The target was a plasmid stabilization system family protein: MSKNNFCLTVQAEQDIKDIWLYIAKGNPKAAEKIANLFEQAFLKLAANPDIGSKREDLTDKPVRFWLVYSYYIIYNPKTKPLQILRVISSYRDIKNNYL

The starting antibody Fv, with each chain numbered sequentially, was: VH: EVTLKESGPALVKPTQTLTLTCTFSGFSLRTYSIEVGWIRQPPGKALEWLANINFIDVKRYNPSLKNRLTISKDTSKNQVVLTMTNMDPVDTATYYCARALFGFFDVWGQGTMVTVSS VL: DIQMTQSPSSLSASVGDRVTITCLASEDIGIYLAWYQQKPGKAPKLLIYAASVLQSGVPSRFSGSGSGTDYTLTISSLQPEDFATYYCQQHRSLPYTFGGGTKVEIK

Here is the predicted structure of the unmutated complex.
């Protein structure tokens, strides 16, 4: 617990892998940059779990949303370690499909 | 400037436990996207993935060898250690450590040949 | 486990030839395929990941294509330093698996 600030669900790991490889097909340097931005965001959210938005317009589930570039990080703010649930393009219709 | 180097015994007797150390430099196991893995290659044969470990200590093993393998890390020393129990002559191979990104291996060590014989 | 089948197992070619190596996956692996080059006594070297993305520092004569189950590595004009064994690897799901290799030899 004290050594690990956050954990990723199986789906979140797959989400990130798919995003990274999709970006890398067009721009490998951009893929490296986005991976670093996600990590920095995960560490920031683990240190301050309540800074993300509840987004009650999208879901009534007890989760929060944090925007990184064009992607929402969806996480459970009440877990230790912080649980990263999904990483989804902000261009997707999240309300109906991905929670 | 990213390097990995394998160290350990060149000769192991059947039934003994093999311990291999990967010492790396030019990167750290501090990002979730970077892993260190072990791959082996018997002489003249194809590559076989053994295990991976990431910075938050998630460990993944080849199921065909799962009861024989243990992977661990020491981030203060930039080291990853593989232990393989109950060695057999069929385990004779070159053992590589490599840096992984999302399941592919972008930088490899030079490899260390391990011979298992009486 | 996902089986990776390479063909041919070996080929002979001359400098300047166009060389094509195929890799077949036993199930859909999408774009999650890598190609490696290995010279005798040396470690493998990554050439291509995500089926078609060229690793930094790899010459542009190397290219990869395919998706789903069928993948191809192409060397557009074979050079003397390209005589080696080539391996594909799926990185879609555990366990990660490699093809049996294709040895490219001097004709």
């Amino acid at each position: 617990m004290s050594k690990n600030n956050f954990c990723l669900t199986v789906q979140a790991e797959q989400d990130i892998k798919d995003i990274w490889l999709y970006i890398a097909k067009g721009n490998p340097k951009a893929a490296e940059k986005i991976a670093n931005l996600f990590e920095q965001a995960f560490l920031k959210l683990a240190a301050n779990p309540d800074i993300g938005s509840k987004r009650e317009d999208l879901t009534d589930k007890p989760v929060r949303f944090w925007l990184v570039y064009s992607y929402y990080i969806i996480y459970n703010p009440k877990t230790k370690p912080l649980q990263i649930l999904r990483v989804i393009s902000s261009y997707r219709d999240i309300k109906n499909n991905y929670l | 400037e990213v390097t990995l180097k394998e160290s350990g015994p060149a000769l192991v007797k059947p039934t003994q436990t093999l311990t291999l150390t990967c010492t790396f430099s030019g990167f750290s196991l501090r990002t979730y996207s970077i892993e260190v893995g072990w791959i082996r290659q018997p002489p003249g044969k194809a590559l076989e993935w053994l295990a991976n470990i990431n910075f938050i200590d998630v460990k993944r093993y080849n199921p065909s060898l799962k009861n024989r393998l243990t992977i661990s890390k020491d981030t203060s020393k930039n080291q990853v250690v593989l232990t393989m129990t109950n060695m057999d002559p069929v385990d004779t191979a070159t053992y590589y450590c490599a840096r992984a990104l999302f399941g592919f291996f972008d930088v490899w060590g030079q490899g260390t040949m391990v011979t298992v014989s009486s | 486990d996902i089986q990776m089948t390479q063909s041919p197992s070996s080929l002979s070619a001359s400098v300047g030839d166009r060389v094509t190596i195929t890799c077949l996956a036993s199930e859909d692996i999408g774009i999650y395929l890598a190609w490696y080059q290995q010279k005798p006594g040396k470690a493998p070297k990554l050439l291509i990941y995500a089926a078609s993305v060229l690793q930094s520092g790899v010459p542009s004569r190397f290219s990869g294509s395919g998706s789903g189950t069928d993948y191809t590595l192409t060397i557009s004009s074979l050079q003397p330093e390209d005589f080696a064994t080539y391996y594909c690897q799926q990185h879609r799901s555990l366990p990660y698996t490699f093809g049996g290799g294709t040895k490219v030899e001097i004709k």

All structures and outcomes here were predicted, not measured, and real binding may differ.

## Trial 1

Carrying heavy serine 33 to lysine, the antibody was predicted to bind far more strongly than the start. Serine had made no steady contact, whereas the long, positive lysine packed against target Ala35, hydrogen-bonded to Asn36 and formed a salt bridge with Glu39. This variant became the incumbent.

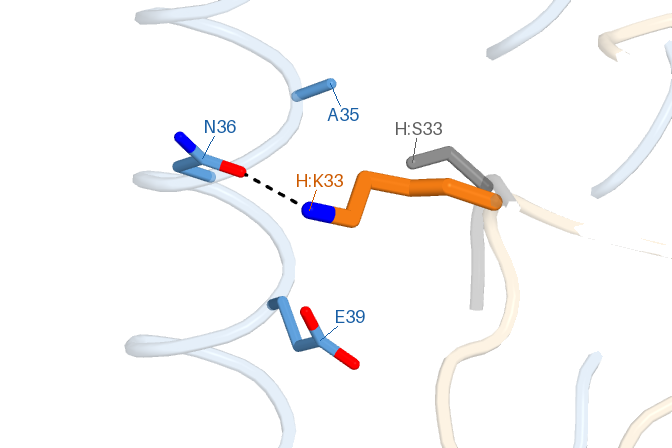
Heavy serine 33 (gray) to lysine (orange), with target Ala35, Asn36 and Glu39 in blue. These views use one predicted model apiece and draw its polar contacts as dashes; the text follows the consensus of the predictions, so the two can differ.

## Trial 2

With heavy phenylalanine 55 to tyrosine, heavy phenylalanine 102 to glycine and light serine 52 to asparagine, the modelled antibody held the target far less firmly. It could not be placed reliably. Removing the heavy Phe102 ring from target Ile16, Lys17 and Trp20 was a plausible cause, though not isolated.

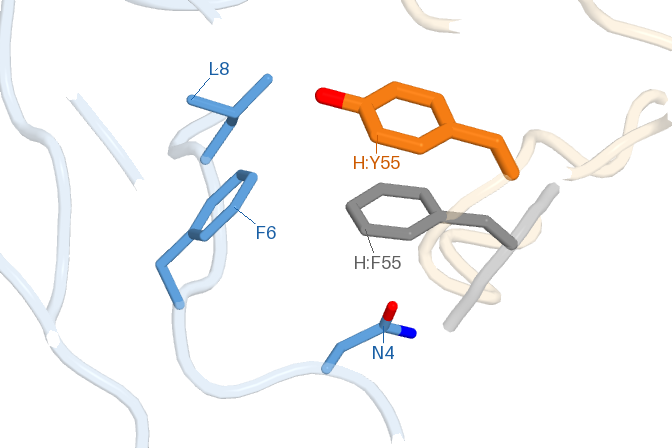
Heavy phenylalanine 55 to tyrosine, with target Asn4, Phe6 and Leu8.

## Trial 3

When heavy tyrosine 32 to aspartate, heavy phenylalanine 102 to tyrosine and light tyrosine 49 to histidine entered the incumbent, predicted binding weakened sharply. No dependable complex emerged. All three original rings had touched hydrophobic target residues, including Ile16 and Trp20, so any of the mutations could have contributed.

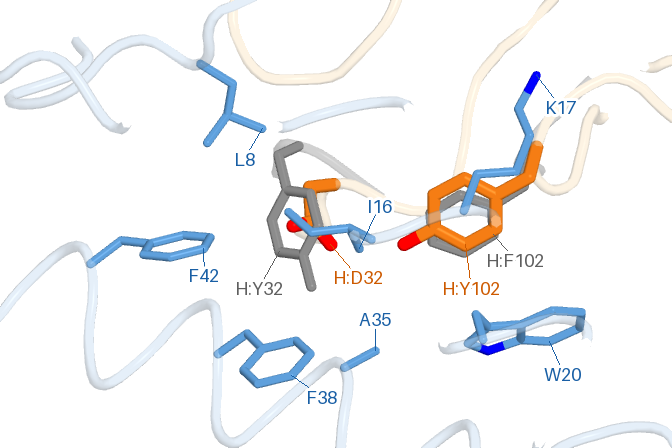
Heavy tyrosine 32 to aspartate and phenylalanine 102 to tyrosine, with target Ile16, Trp20 and Phe42.

## Trial 4

Heavy tyrosine 32 to aspartate alone greatly weakened predicted binding, again leaving the placement uncertain. Tyrosine had nestled against target Phe6, Leu8, Ile16, Glu39 and Phe42 and hydrogen-bonded to the Ala35 backbone. A short, negative side chain probably suited neither the hydrophobic patch nor the neighboring glutamate.

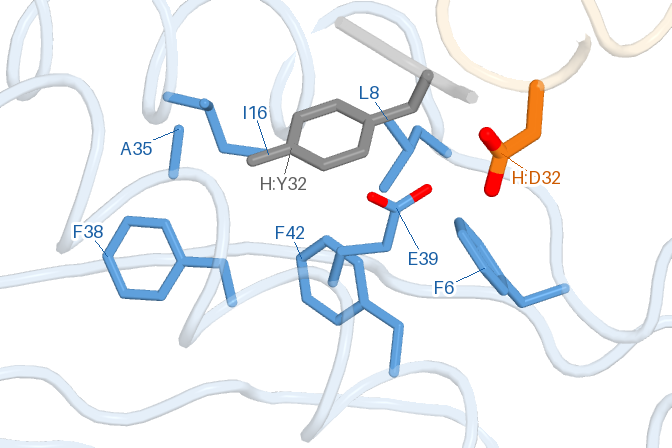
Heavy tyrosine 32 to aspartate, overlaid on the earlier pose, with target Phe6, Ile16, Glu39 and Phe42.

## Trial 5

Carrying heavy threonine 31 to asparagine, heavy phenylalanine 102 to valine and light isoleucine 31 to phenylalanine, the antibody was expected to bind more weakly than the incumbent. Heavy position 31 lost its hydrogen bond to target Glu39, and heavy Lys33 its salt bridge there. Heavy Val102 traded target Ile16 for Leu21, and two light backbone bonds to target Lys17 disappeared. Light Phe31 reached target Tyr22, apparently without compensating.

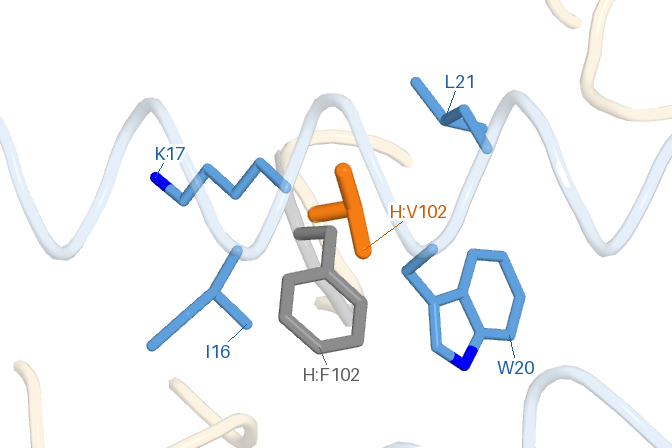
Heavy phenylalanine 102 to valine, with target Ile16, Lys17, Trp20 and Leu21.

## Trial 6

With heavy threonine 31 to serine, the modelled antibody held the target more firmly and became the incumbent. Both residues hydrogen-bonded to target Glu39, so the local contact did not explain the gain. Elsewhere, light Tyr32 gained hydrogen bonds to target Gln14 and the Asp18 backbone, while light His91 and Arg92 lost backbone bonds to target Lys17.

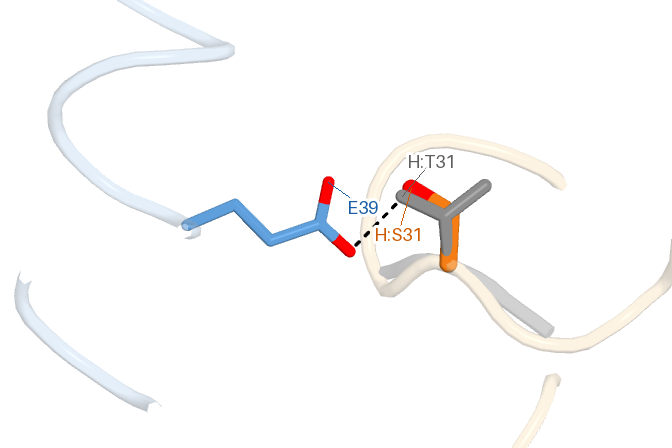
Heavy threonine 31 to serine, with target Glu39.

## Trial 7

When heavy phenylalanine 55 to isoleucine, heavy phenylalanine 104 to valine and light arginine 92 to histidine were introduced, predicted binding fell steeply. The smaller heavy side chains lost contact with target Phe6 and Trp20, respectively. That lost packing probably outweighed the backbone bonds that light His91 and His92 gained to target Lys17.

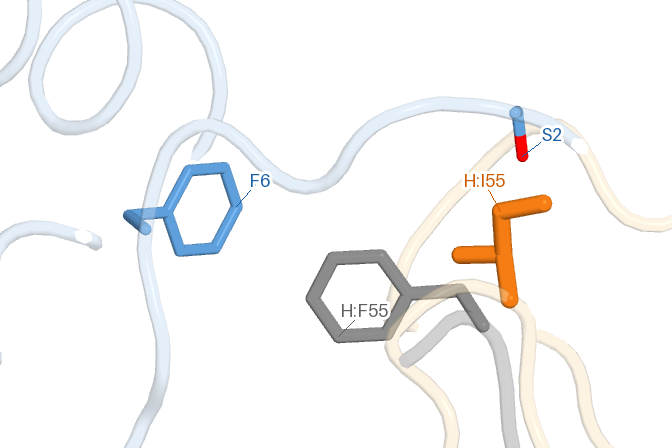
Heavy phenylalanine 55 to isoleucine, with target Ser2 and Phe6.

## Trial 8

Heavy isoleucine 34 to tyrosine, leucine 101 to arginine and phenylalanine 104 to leucine together improved predicted binding, and all were carried forward. Heavy Arg101 and Leu104 preserved packing against target Trp20, and the arginine added a salt bridge to target Glu32, which heavy Tyr34 only grazed. The new charge pair may have helped, although no mutation was isolated and heavy Lys33 lost its bridge to target Glu39.

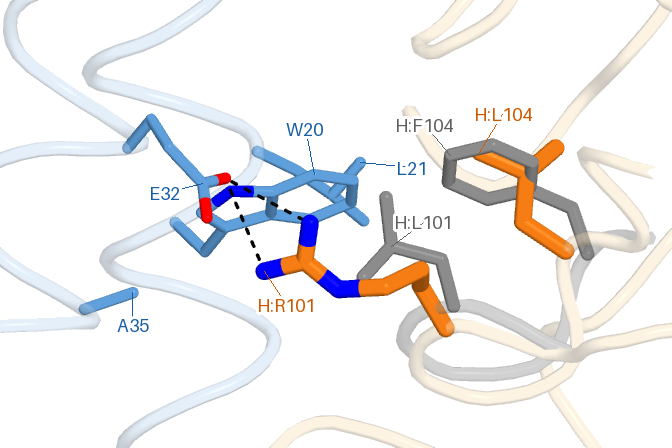
Heavy leucine 101 to arginine and phenylalanine 104 to leucine, with target Trp20 and Glu32.

## Trial 9

Carrying heavy tyrosine 32 to valine, heavy phenylalanine 55 to threonine and light tyrosine 49 to alanine, the antibody was predicted to be a far weaker binder. Heavy Val32 touched only target Glu39, heavy Thr55 lost target Phe6 and Leu8, and light Ala49 lost target Leu21 and Ala24. Removing three rings likely uncovered too much hydrophobic surface.

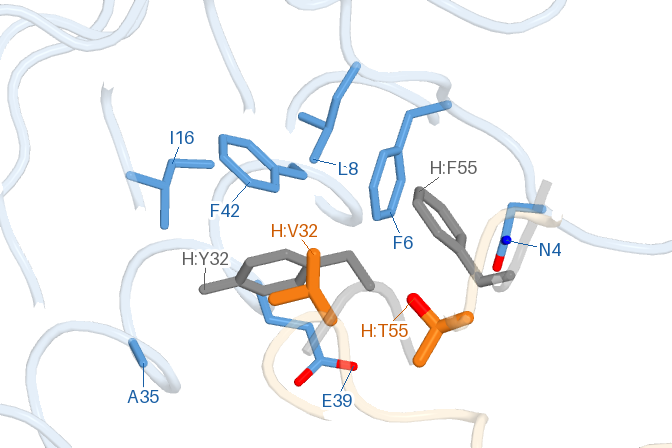
Heavy tyrosine 32 to valine and phenylalanine 55 to threonine, with target Phe6, Leu8 and Glu39.

## Trial 10

With light valine 53 to tyrosine, the modelled antibody held the target less firmly. Either side chain rested against target Lys25, but light Ala50 and Ser52 lost their hydrogen bonds to that lysine. The bulkier ring may have disturbed this network, despite a new bond from light Tyr49 to the target Ala24 backbone.

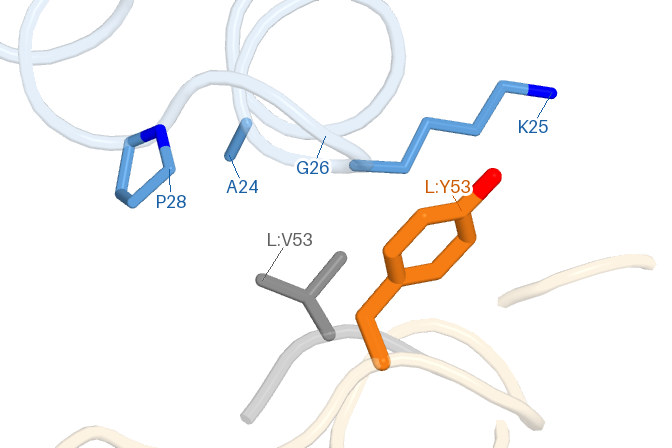
Light valine 53 to tyrosine, with target Ala24, Lys25, Gly26 and Pro28.

## Trial 11

When heavy phenylalanine 55 to tyrosine, heavy leucine 104 to phenylalanine and light histidine 91 to phenylalanine were introduced, predicted binding was essentially unchanged, and the incumbent stayed. Each replacement preserved the earlier packing. Gains, including a hydrogen bond from heavy Tyr55 to the target Leu8 backbone, perhaps balanced losses such as the contact between heavy Arg101 and target Trp20.

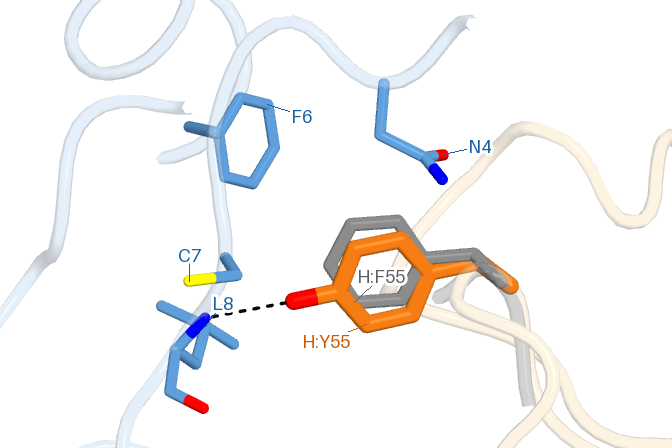
Heavy phenylalanine 55 to tyrosine, with target Phe6, Cys7 and Leu8.

## Trial 12

Heavy tyrosine 32 to lysine greatly weakened predicted binding. Lysine touched target Phe6, Glu39 and Leu43 but gave up Leu8, Ile16, Phe42 and the Ala35 backbone bond. Heavy Ser31 also lost its bond to target Glu39. Even a complementary charge seemed unable to replace the ring.

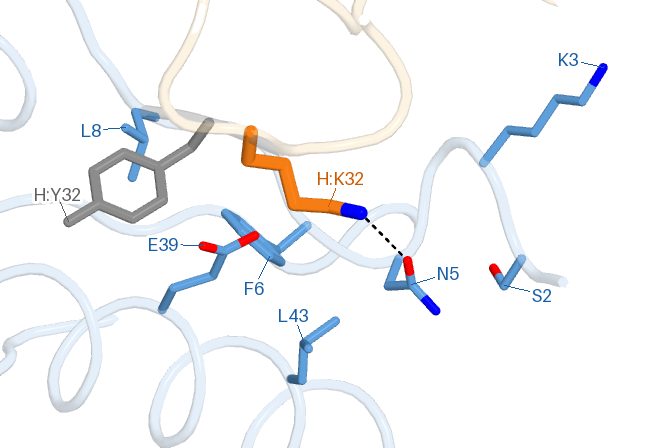
Heavy tyrosine 32 to lysine, with target Phe6, Leu8, Glu39 and Leu43.

## Trial 13

Carrying light alanine 50 to isoleucine, the antibody was expected to bind more weakly than the incumbent. Isoleucine added packing against target Leu21, Ala24 and Lys25 but lost alanine's backbone hydrogen bond to Lys25. A branched side chain may have crowded this spot.

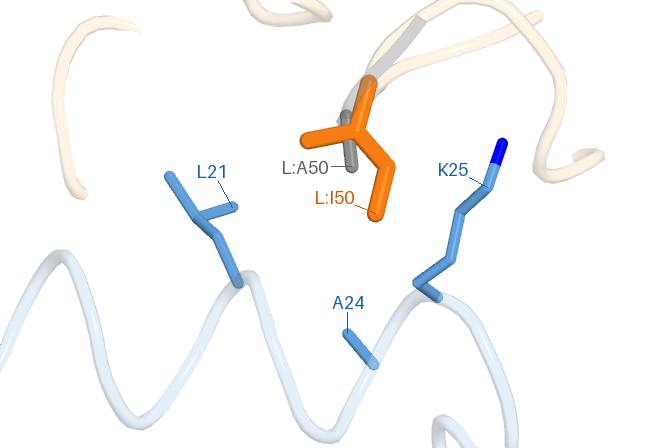
Light alanine 50 to isoleucine, with target Leu21, Ala24 and Lys25.

## Trial 14

With heavy lysine 33 to valine, the modelled antibody held the target less firmly. In the incumbent, lysine formed a salt bridge with target Glu32, lay against Ala35 and hydrogen-bonded to Asn36. Valine merely brushed target Glu39, presumably lacking the necessary reach and charge.

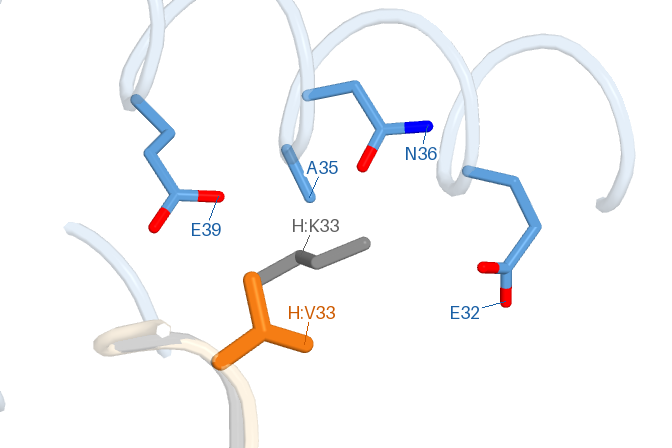
Heavy lysine 33 to valine, with target Glu32, Ala35, Asn36 and Glu39.

## Trial 15

When heavy arginine 30 to histidine was introduced, predicted binding stayed about the same, and the mutation was not kept. Arginine had no lasting contact, while histidine met target Lys3, near the chain's end, where packing apparently added little.

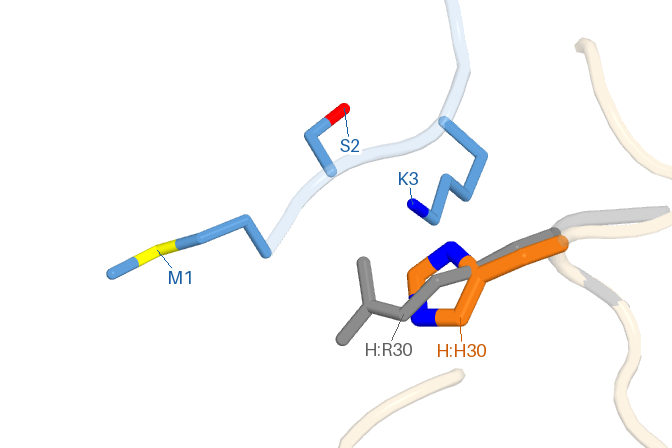
Heavy arginine 30 to histidine, with target Met1, Ser2 and Lys3.

## Trial 16

Light histidine 91 to phenylalanine had no appreciable effect on predicted binding, so the incumbent remained. Both residues lay against target Leu21 and bonded through their backbone to target Lys17. Phenylalanine added packing against that lysine, but either ring seemed sufficient.

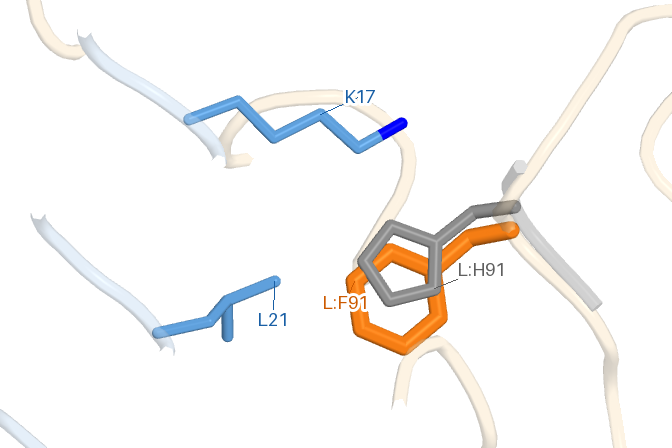
Light histidine 91 to phenylalanine, with target Lys17 and Leu21.

## Final design

The best design came from trial 8 and was predicted to bind far better than the start, with a confidently modelled interface. It carried heavy Ser31, Lys33, Tyr34, Arg101 and Leu104.

Its sequence was: VH: EVTLKESGPALVKPTQTLTLTCTFSGFSLRSYKYEVGWIRQPPGKALEWLANINFIDVKRYNPSLKNRLTISKDTSKNQVVLTMTNMDPVDTATYYCARARFGLFDVWGQGTMVTVSS VL: DIQMTQSPSSLSASVGDRVTITCLASEDIGIYLAWYQQKPGKAPKLLIYAASVLQSGVPSRFSGSGSGTDYTLTISSLQPEDFATYYCQQHRSLPYTFGGGTKVEIK

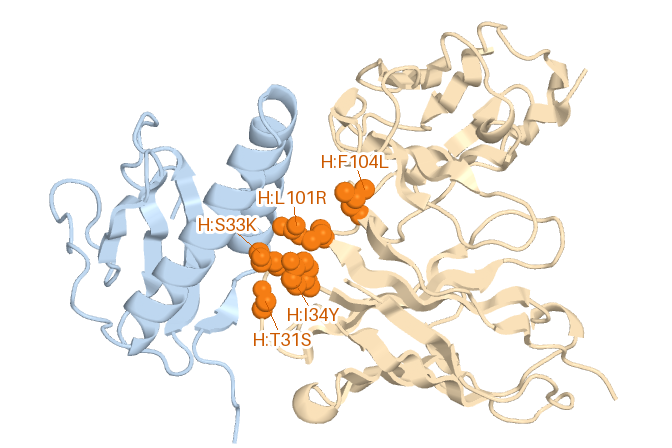
The final complex, with the target pale blue, the antibody pale orange and side chains differing from the start as orange spheres.

The predictions favored aromatic cover for the target's hydrophobic surface. The clearest case was heavy Tyr32, against target Phe6, Leu8, Ile16 and Phe42. Combined mutations also suggested keeping rings at heavy 55, heavy 102 and light 49, and leucine or phenylalanine at heavy 104 against target Trp20.

Beside target Glu32 and Glu39, they favored a long, positive side chain at heavy 33, possibly another at heavy 101, and a small hydroxyl-bearing serine at heavy 31. Near target Lys25, they preferred compact residues at light 50 and 53, while heavy 30 and light 91 tolerated the substitutions tried. The changes to avoid were charges at heavy 32, small replacements for the interface rings, and added bulk around the hydrogen bonds to target Lys25.